# Side-chain replacements in a nanobody against dTTP/UTP pyrophosphatase

The starting design was a 122-residue nanobody modelled against dTTP/UTP pyrophosphatase from Oscillospiraceae. All structures and outcomes here were computed from models of the interface, not measured.

Target sequence: MELILASGSPRRRQLLELYIKDFTVCASDFDEKAVQADTPEQLVEALARGKCLAVAGDHPDCLVVGSDTVVEVDGQVLGKPQDAEDAKRMLRALSGRTHAVHTGVCVSGGGRTESFVDSCKVRFFPLDEEEIERYTATAEPYDKAGAYAIQGRAALWLDRLEGDYYTIMGLPISRTARLIASFLAEKGGKR

Starting nanobody: QVQLQESGGGLVQAGGSLRLSCAASGTIELVEKSGWYRQAPGKERELVASISADGSEFYADSVKGRFTISRDNAKNTVYLQMNSLKPEDTAVYYCAVYGLDPFWGFIGQTYWGQGTQVTVSS

Predicted complex (target, then binder):
């Protein structure tokens, strides 16, 4: 059974390569803006399932993995910043506080679909305005939920995290690999 | 090694247009985003525009509506279309590509071009 990653994210590709090198990348045009949910966790799982199933529909003989990631503070989802002032607003909201990063994962194949959500709590040191100005002057924040990339310069702001670091990067690879293995074990009769 | 080569700069009258190109000579395995920065004399380098792997675009307020970034993946080239140019757009423009190193994995690396001069006369 051929494996497909239903994501165009270079980071998710790199993370999946830690487990399996032989897979195809096939991003879908699934309409993410049409998805509604009551909680950030429900939203991110629905988005992961949507991306996964959109690709699986075109590849019925394949194992498909989809994923989505959101940043949340006080129940509010932070999307990608619209401009530099929006990025500064988001970073000020995260400054000196604990926020959550939620990543949904969905695997589909062989008539089976399973999904989960993994969450990581992230605490930032207080950020001064000069740090925020310097960071938002780079390209780093503008394609990231919450206006930051933890594996980049925002690593300097990390006080503490509780959970899986790779959830922040966009794919909780250890749990994802175990889920994929359970699908492969059904096919081959191995554990 | 990756080398970025900018082209398309030059002298233009206010109100005119230029199209900058940035071609990569070499392999950047996992390009996350590409962008254009500029540096005017006596000023710090500033981000002008960027485009990410998922197609998301960002523009500095000073260029919104006048500049358009785009990417041709087949040619491994990033473009900046600059319309309605003003004298304050005069600067050296630098191409930047942000890629994940296949060996280093999760640590991104920025590759810079040598720069191309854009001069807008009044």
């Amino acid at each position: 059974m051929e494996l497909i990653l239903a994501s165009g994210s270079p980071r998710r590709r790199q993370l999946l390569e830690l487990y399996i090198k032989d897979f195809t990348v096939c991003a879908s045009d699934f309409d993410e803006k049409a998805v509604q949910a009551d909680t950030p966790e429900q939203l991110v799982e629905a988005l992961a399932r949507g991306k996964c199933l959109a690709v699986a529909g075109d590849h019925p003989d394949c194992l498909v993995v989809g994923s989505d990631t959101v940043v949340e503070v006080d129940g509010q989802v932070l999307g990608k910043p619209q401009d530099a002032e929006d990025a500064k607003r988001m970073l000020r909201a995260l400054s000196g506080r604990t926020h959550a990063v939620h990543t949904g994962v969905c695997v589909s194949g062989g008539g089976r679909t399973e999904s989960f959500v993994d969450s990581c709590k992230v605490r930032f040191f207080p950020l001064d305005e000069e740090e925020i100005e310097r960071y938002t002057a780079t390209a780093e924040p503008y394609d990231k939920a919450g206006a930051y990339a933890i594996q980049g310069r925002a690593a300097l702001w990390l006080d503490r995290l509780e959970g899986d670091y790779y959830t922040i990067m966009g794919l909780p690879i250890s749990r994802t690999a175990r889920l994929i293995a359970s699908f492969l074990a059904e096919k081959g009769g191995k554990r | 090694q990756v080398q970025l080569q900018e082209s398309g700069g030059g002298l233009v009258q206010a109100g005119g247009s230029l199209r900058l190109s940035c071609a990569a000579s070499g392999t950047i395995e996992l390009v996350e985003k590409s962008g254009w920065y500029r540096q005017a004399p006596g000023k710090e380098r500033e981000l002008v525009a960027s485009i990410s792997a998922d197609g998301s675009e960002f523009y500095a307020d000073s260029v919104k509506g006048r500049f358009t970034i785009s990417r041709d993946n087949a040619k491994n080239t990033v473009y900046l279309q600059m319309n309605s140019l003003k004298p304050e757009d005069t600067a050296v423009y630098y191409c930047a590509v942000y890629g994940l190193d296949p060996f280093w994995g999760f640590i991104g690396q920025t590759y810079w071009g040598q720069g191309t001069q854009v001069t807008v006369s009044s």

Numbering runs sequentially along each chain, with no antibody scheme. In CDR1, the nanobody's L30 rested against target P10, R13 and Q14, while its E32 formed salt bridges with R11 and K144, and its K33 with D143. Framework residues Y37 and L47 met target A139. From CDR2, D54 and S56 reached target K80, and F58 lay against target D83 and Y142. CDR3 set L100 against target P10, R11 and Q14, and F106 against target L15, Y166 and M169.

Each candidate was made from and compared with the reference, the best design so far. All replacements were in the nanobody.

## G to Q at position 108

Replacing G with Q at position 108, in CDR3, was predicted to be beneficial. Glycine had made no lasting contact. Glutamine hydrogen-bonded to target E140, lay against Q151 and G152, and formed a backbone-to-backbone hydrogen bond with Q151. Its long, polar side chain apparently put an unused position to work. This candidate became the reference.

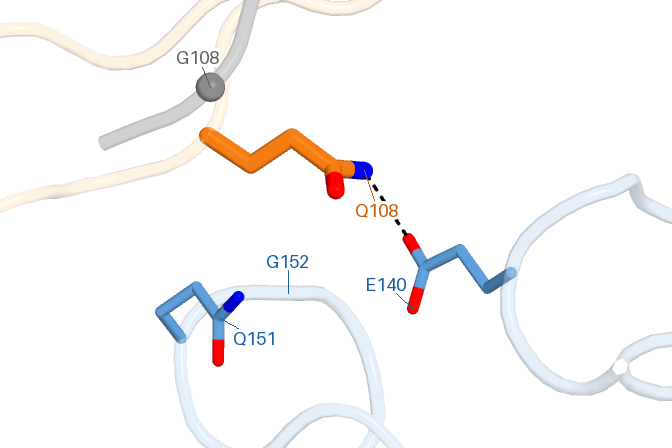
G to Q at position 108, with the old side chain in gray, the new one in orange and target E140, Q151 and G152 in blue. Dashes in these pictures mark polar contacts in a single prediction; the text goes by what most predictions agree on, which may be fewer bonds.

## K to H at position 33

In CDR1, K to H at position 33 left predicted affinity about the same. Lysine had paired with target D143 and hydrogen-bonded to the backbone of A139 and E140, but sat near the like charge of K144. Histidine simply rested against A139 and E140. Relief from repulsion may have offset the lost bonds. The reference kept lysine.

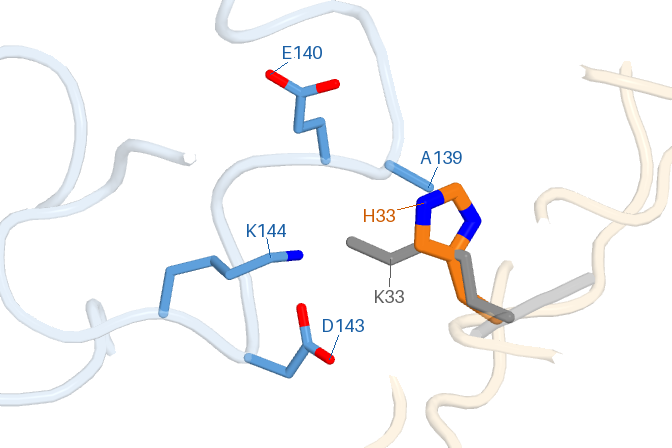
K to H at position 33, beside target A139, E140, D143 and K144.

## F to W at position 58

The candidate with F to W at position 58, in CDR2, was a far poorer predicted binder. Phenylalanine had fitted against target D83 and Y142. With tryptophan, the complex could not be modelled reliably, so its contacts were unknown. The double ring may have been too bulky for this spot.

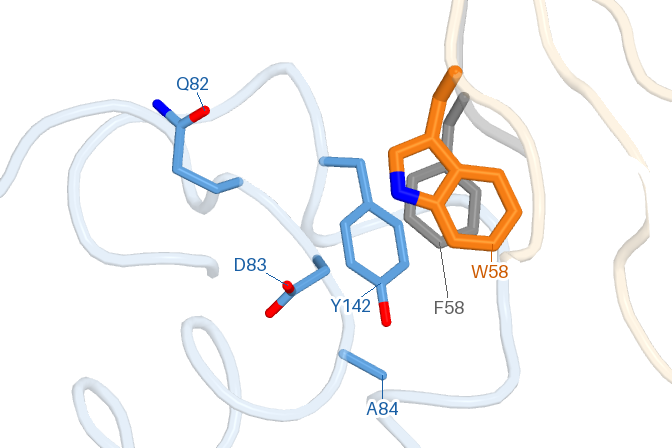
F to W at position 58, near target Q82, D83, A84 and Y142.

## Q to N at position 108

Predicted affinity decreased with Q to N at position 108. Asparagine kept the backbone hydrogen bond with target Q151, but lost the bond to E140 and the close fit against Q151 and G152. It offers the same amide on a chain one carbon shorter, which suggested that reach mattered. Glutamine stayed.

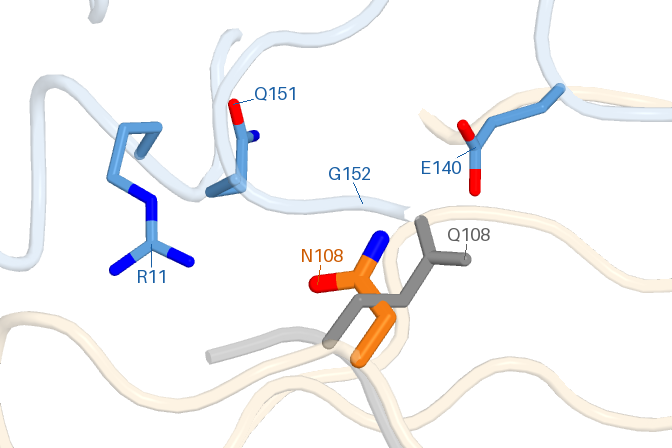
Q to N at position 108, with target R11, E140, Q151 and G152.

## K to R at position 33

Exchanging K for R at position 33 was predicted to be deleterious. Arginine kept the salt bridge with target D143 but lost lysine's hydrogen bonds to the target backbone, and the nanobody's Q108 no longer lay against target Q151. Histidine had given up those hydrogen bonds without penalty, so the bulk of arginine's charged tip was a likelier cause.

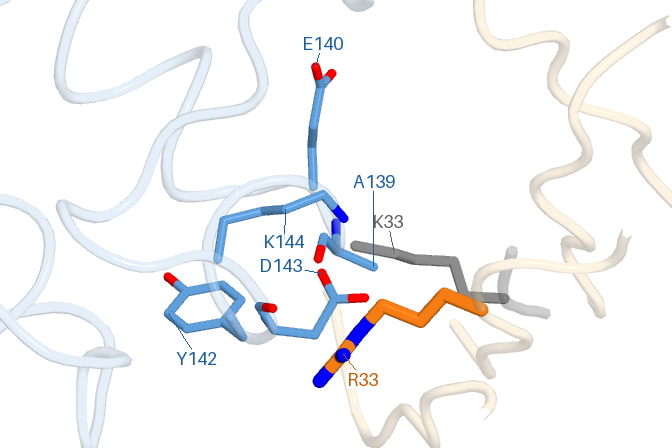
K to R at position 33, among target A139, E140, Y142, D143 and K144.

## F to I at position 58

With F to I at position 58, predicted affinity decreased sharply, and no dependable pose emerged. Isoleucine is hydrophobic, but its branched chain lacks the flat face that phenylalanine presented to target D83 and Y142. Together with the tryptophan result, this suggested a site sensitive to both shape and size.

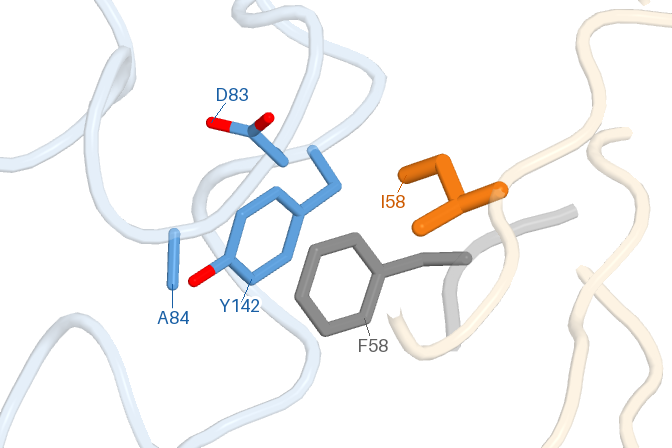
F to I at position 58, near target D83, A84 and Y142.

## S to W at position 50 and P to L at position 102

Combining S to W at position 50, in CDR2, with P to L at position 102, in CDR3, was predicted to be strongly deleterious. Serine had grazed target A139, and proline had rested on target Q14. The new complex was too uncertain to interpret. Crowding by tryptophan or a changed loop shape was possible, but neither replacement could be singled out.

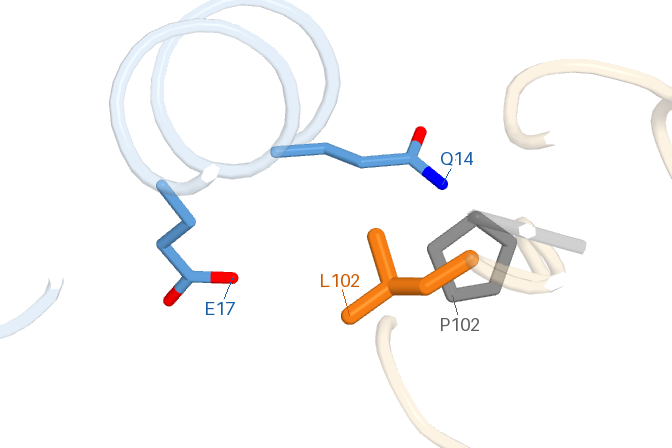
P to L at position 102, one of the paired replacements, near target Q14 and E17.

## P to I at position 102

On its own, P to I at position 102 was predicted to be neutral. Isoleucine only brushed target Q14, where proline had made fuller contact. Neither that contact nor proline's rigid ring seemed essential, though the reference remained unchanged.

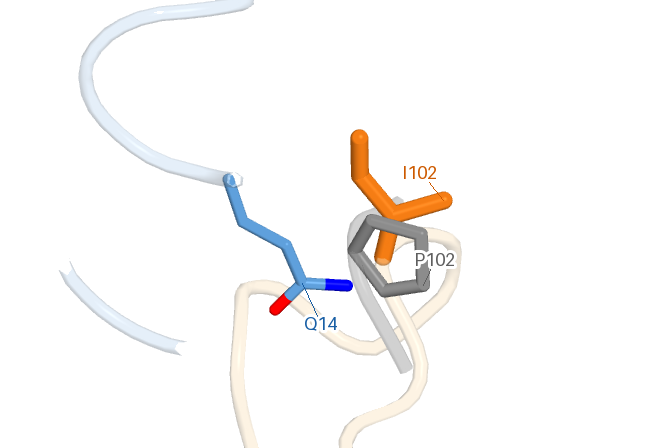
P to I at position 102, beside target Q14.

## D to G at position 54

In CDR2, D to G at position 54 gave a much poorer predicted binder. Aspartate had formed a salt bridge with target K80, and the glycine candidate could not be placed with confidence. Glycine removes the side chain and frees the backbone, so either lost contact or a looser loop could have been responsible.

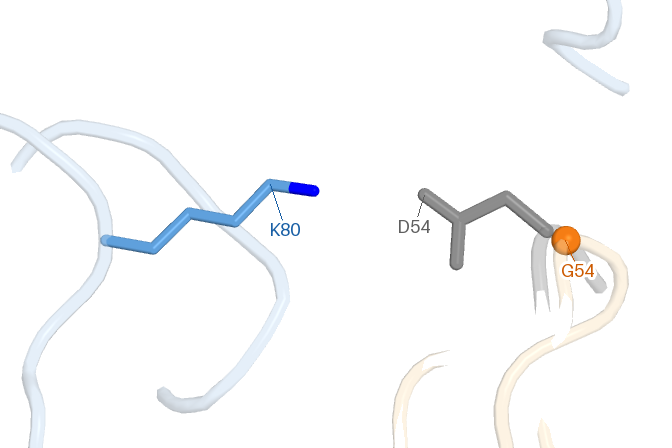
D to G at position 54, laid onto the reference's pose, with target K80.

## D to E at position 54

Predicted affinity increased with D to E at position 54. Glutamate gave up the salt bridge with target K80 and settled against the loop residues G8 and S9. That bridge was therefore dispensable: the longer side chain apparently found a more useful contact, one that glycine could not offer. This candidate became the reference.

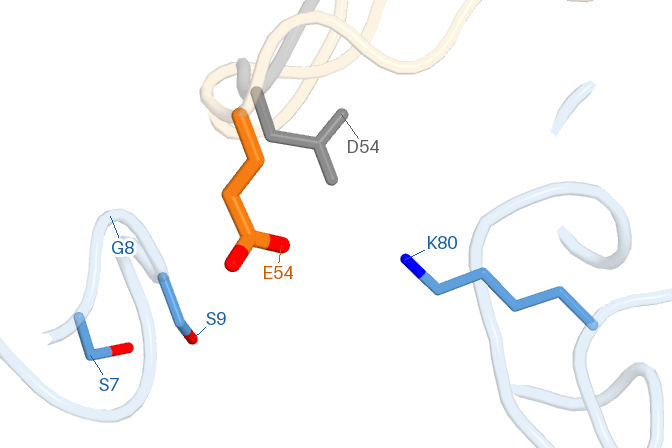
D to E at position 54, with target S7, G8, S9 and K80.

## F to Y at position 58

Replacing F with Y at position 58 made little difference to predicted affinity. Tyrosine lay against target D83 and Y142 just as phenylalanine had. Unlike tryptophan and isoleucine, it preserved the single six-membered ring, which probably explained the tolerance. The reference kept phenylalanine.

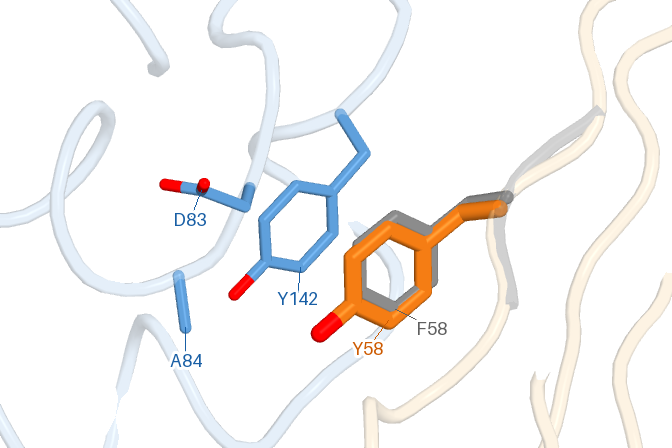
F to Y at position 58, beside target D83, A84 and Y142.

## D to W at position 101 and P to E at position 102

Together, D to W at position 101 and P to E at position 102 were predicted to be deleterious. Position 101 went from no stable contact to grazing target Q14, while position 102 did the reverse. The nanobody's F106 also left target Q14 and L18 and gained Y165. CDR3 may have shifted, but the two effects could not be separated.

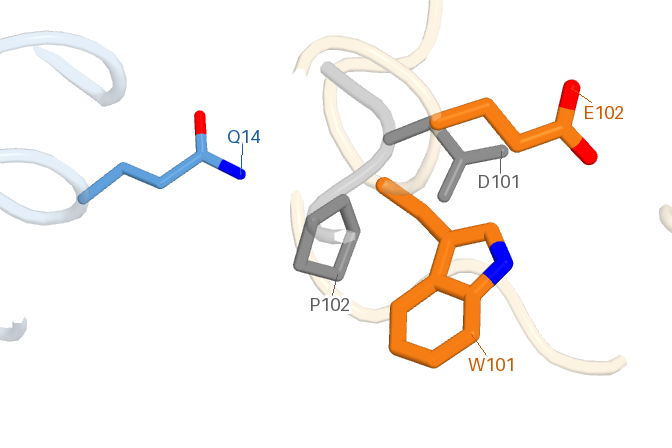
D to W at position 101 and P to E at position 102, near target Q14.

## L to G at position 30 and S to D at position 56

The candidate carrying L to G at position 30 and S to D at position 56 was a better predicted binder. By this stage leucine only skimmed target Q14, and glycine similarly skimmed P10 and Q14. Serine had been marginally in touch with target Y142 and D143, whereas aspartate formed a salt bridge with K80, the lysine that position 54 had released.

The nanobody's E32 also gained a hydrogen bond to target Q151, and its L100 gained contact with Q151 and a backbone hydrogen bond to Q14. The charge pairing plausibly helped, but neither replacement was tested alone. Both entered the reference.

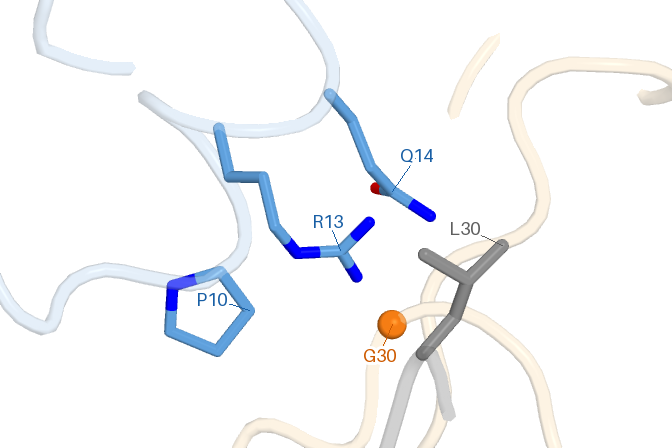
L to G at position 30, one of the paired replacements, with target P10, R13 and Q14.

## F to G at position 106

In CDR3, F to G at position 106 was predicted to be neutral. Phenylalanine had covered target Q14, L15, L18, Y166 and M169, a largely hydrophobic patch, while glycine hardly reached Q151 and M169. The nanobody's L100 gained contact with target P10, but the contacts did not really explain why so large a loss was tolerated. Phenylalanine was retained.

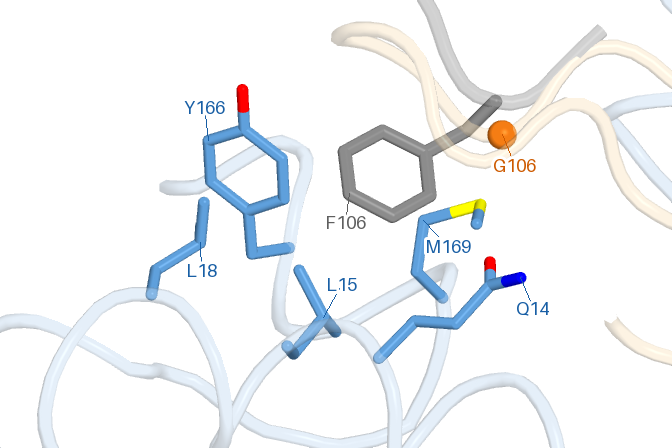
F to G at position 106, facing target Q14, L15, L18, Y166 and M169.

## F to L at position 106

Predicted affinity decreased with F to L at position 106. Of the former patch, leucine held only target M169. The nanobody's E32 and L100 also lost their contacts with target Q151, and L100 its hydrogen bond to Q14. Since glycine had been tolerated, these disturbed neighbors offered a better explanation than the missing ring.

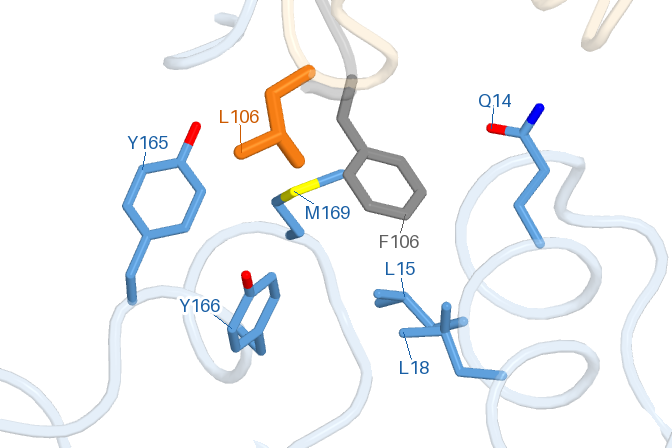
F to L at position 106, facing target Q14, L15, L18, Y165, Y166 and M169.

## F to Y at position 58 and F to V at position 103

Pairing F to Y at position 58 with F to V at position 103 produced a poorer predicted binder. Tyrosine kept the contacts with target D83 and Y142, and neither residue at position 103 held a lasting contact. However, the nanobody's L100 lost target Q151 and its P102 lost Q14. Tyrosine's earlier neutrality pointed toward valine altering CDR3, although valine was never tested alone.

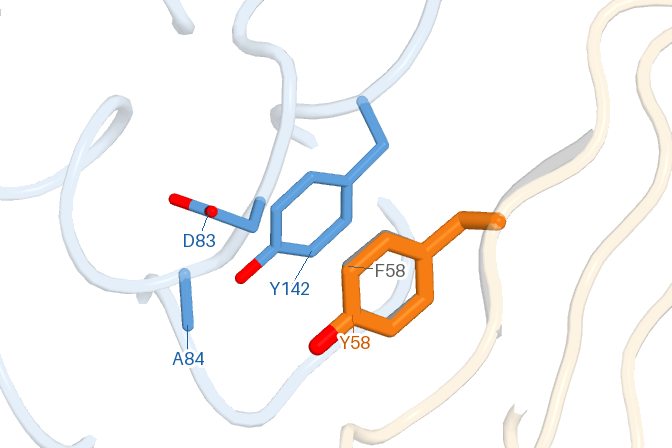
F to Y at position 58, one of the paired replacements, with target D83, A84 and Y142.

## F to Y at position 58 and F to G at position 106

Predicted affinity held roughly steady when F to Y at position 58 accompanied F to G at position 106. Tyrosine again met target D83 and Y142, and glycine again gave up most of the hydrophobic patch. The nanobody's L100 traded target Q151 for P10. Two individually neutral replacements thus stayed neutral together, and neither was carried forward.

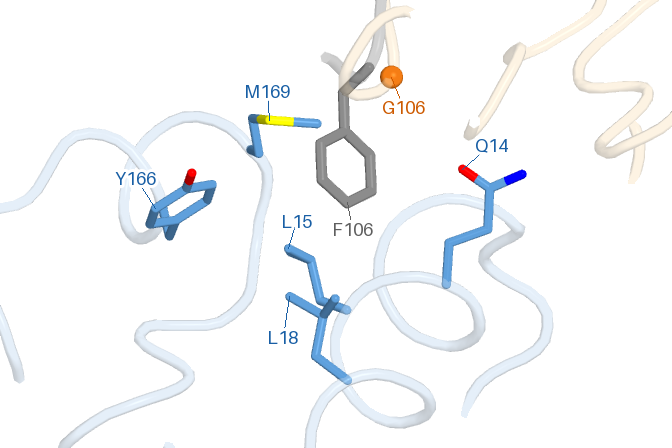
F to G at position 106, one of the paired replacements, with target Q14, L15, L18, Y166 and M169.

## A to Q at position 53

In CDR2, A to Q at position 53 was predicted to be neutral. Both residues rested against target P10. Glutamine's amide found no new partner, so the extra length seemed to be accommodated without adding anything. Alanine stayed.

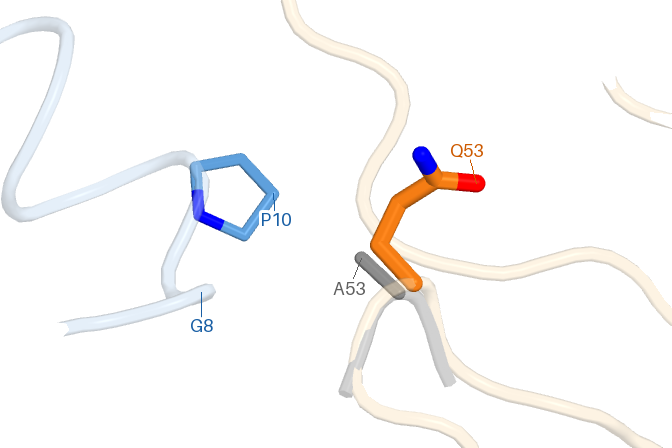
A to Q at position 53, near target G8 and P10.

## The resulting design

The best design carried G to Q at position 108, D to E at position 54, L to G at position 30 and S to D at position 56. It was a far better predicted binder than the start, with moderate confidence in the modelled interface.

Final nanobody: QVQLQESGGGLVQAGGSLRLSCAASGTIEGVEKSGWYRQAPGKERELVASISAEGDEFYADSVKGRFTISRDNAKNTVYLQMNSLKPEDTAVYYCAVYGLDPFWGFIQQTYWGQGTQVTVSS

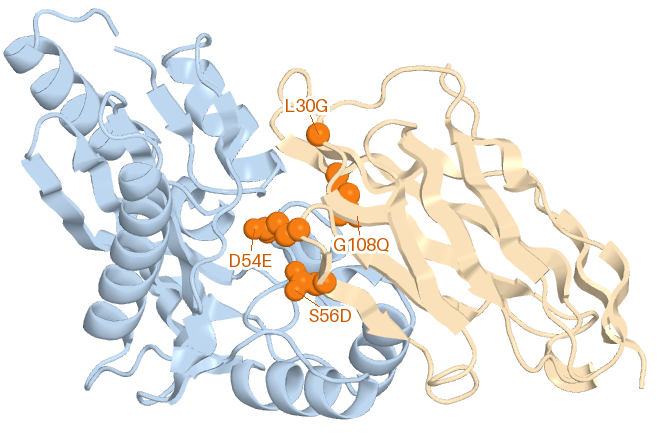
The whole final complex, with the target in pale blue, the nanobody in pale orange and the side chains that differ from the start as orange spheres.

## What the predictions favored for this target

The predictions favored glutamine at nanobody position 108, long enough to reach target E140 while lying against Q151 and G152. They favored glutamate at position 54, against target G8 and S9, and a single aromatic ring, phenylalanine or tyrosine, at position 58, against target D83 and Y142. Aspartate at position 56, paired with target K80, was favored in combination with glycine at position 30.

The nanobody's E32, paired with target R11 and K144, and its Y37, L47 and L100 also supported the modelled interface, but were never varied. Position 33 accepted lysine or histidine, position 53 alanine or glutamine, and position 102 proline or isoleucine. Position 106 accepted phenylalanine or glycine, a reminder that broad contact need not mean a large contribution to predicted affinity.

The predictions argued most strongly against tryptophan or isoleucine at position 58, glycine at 54, and tryptophan at 50 combined with leucine at 102. They also disfavored asparagine at 108, arginine at 33, leucine at 106, tryptophan at 101 with glutamate at 102, and valine at 103 with tyrosine at 58. Matching a side chain's charge or hydrophobicity was often not enough: its length and shape also had to suit the site.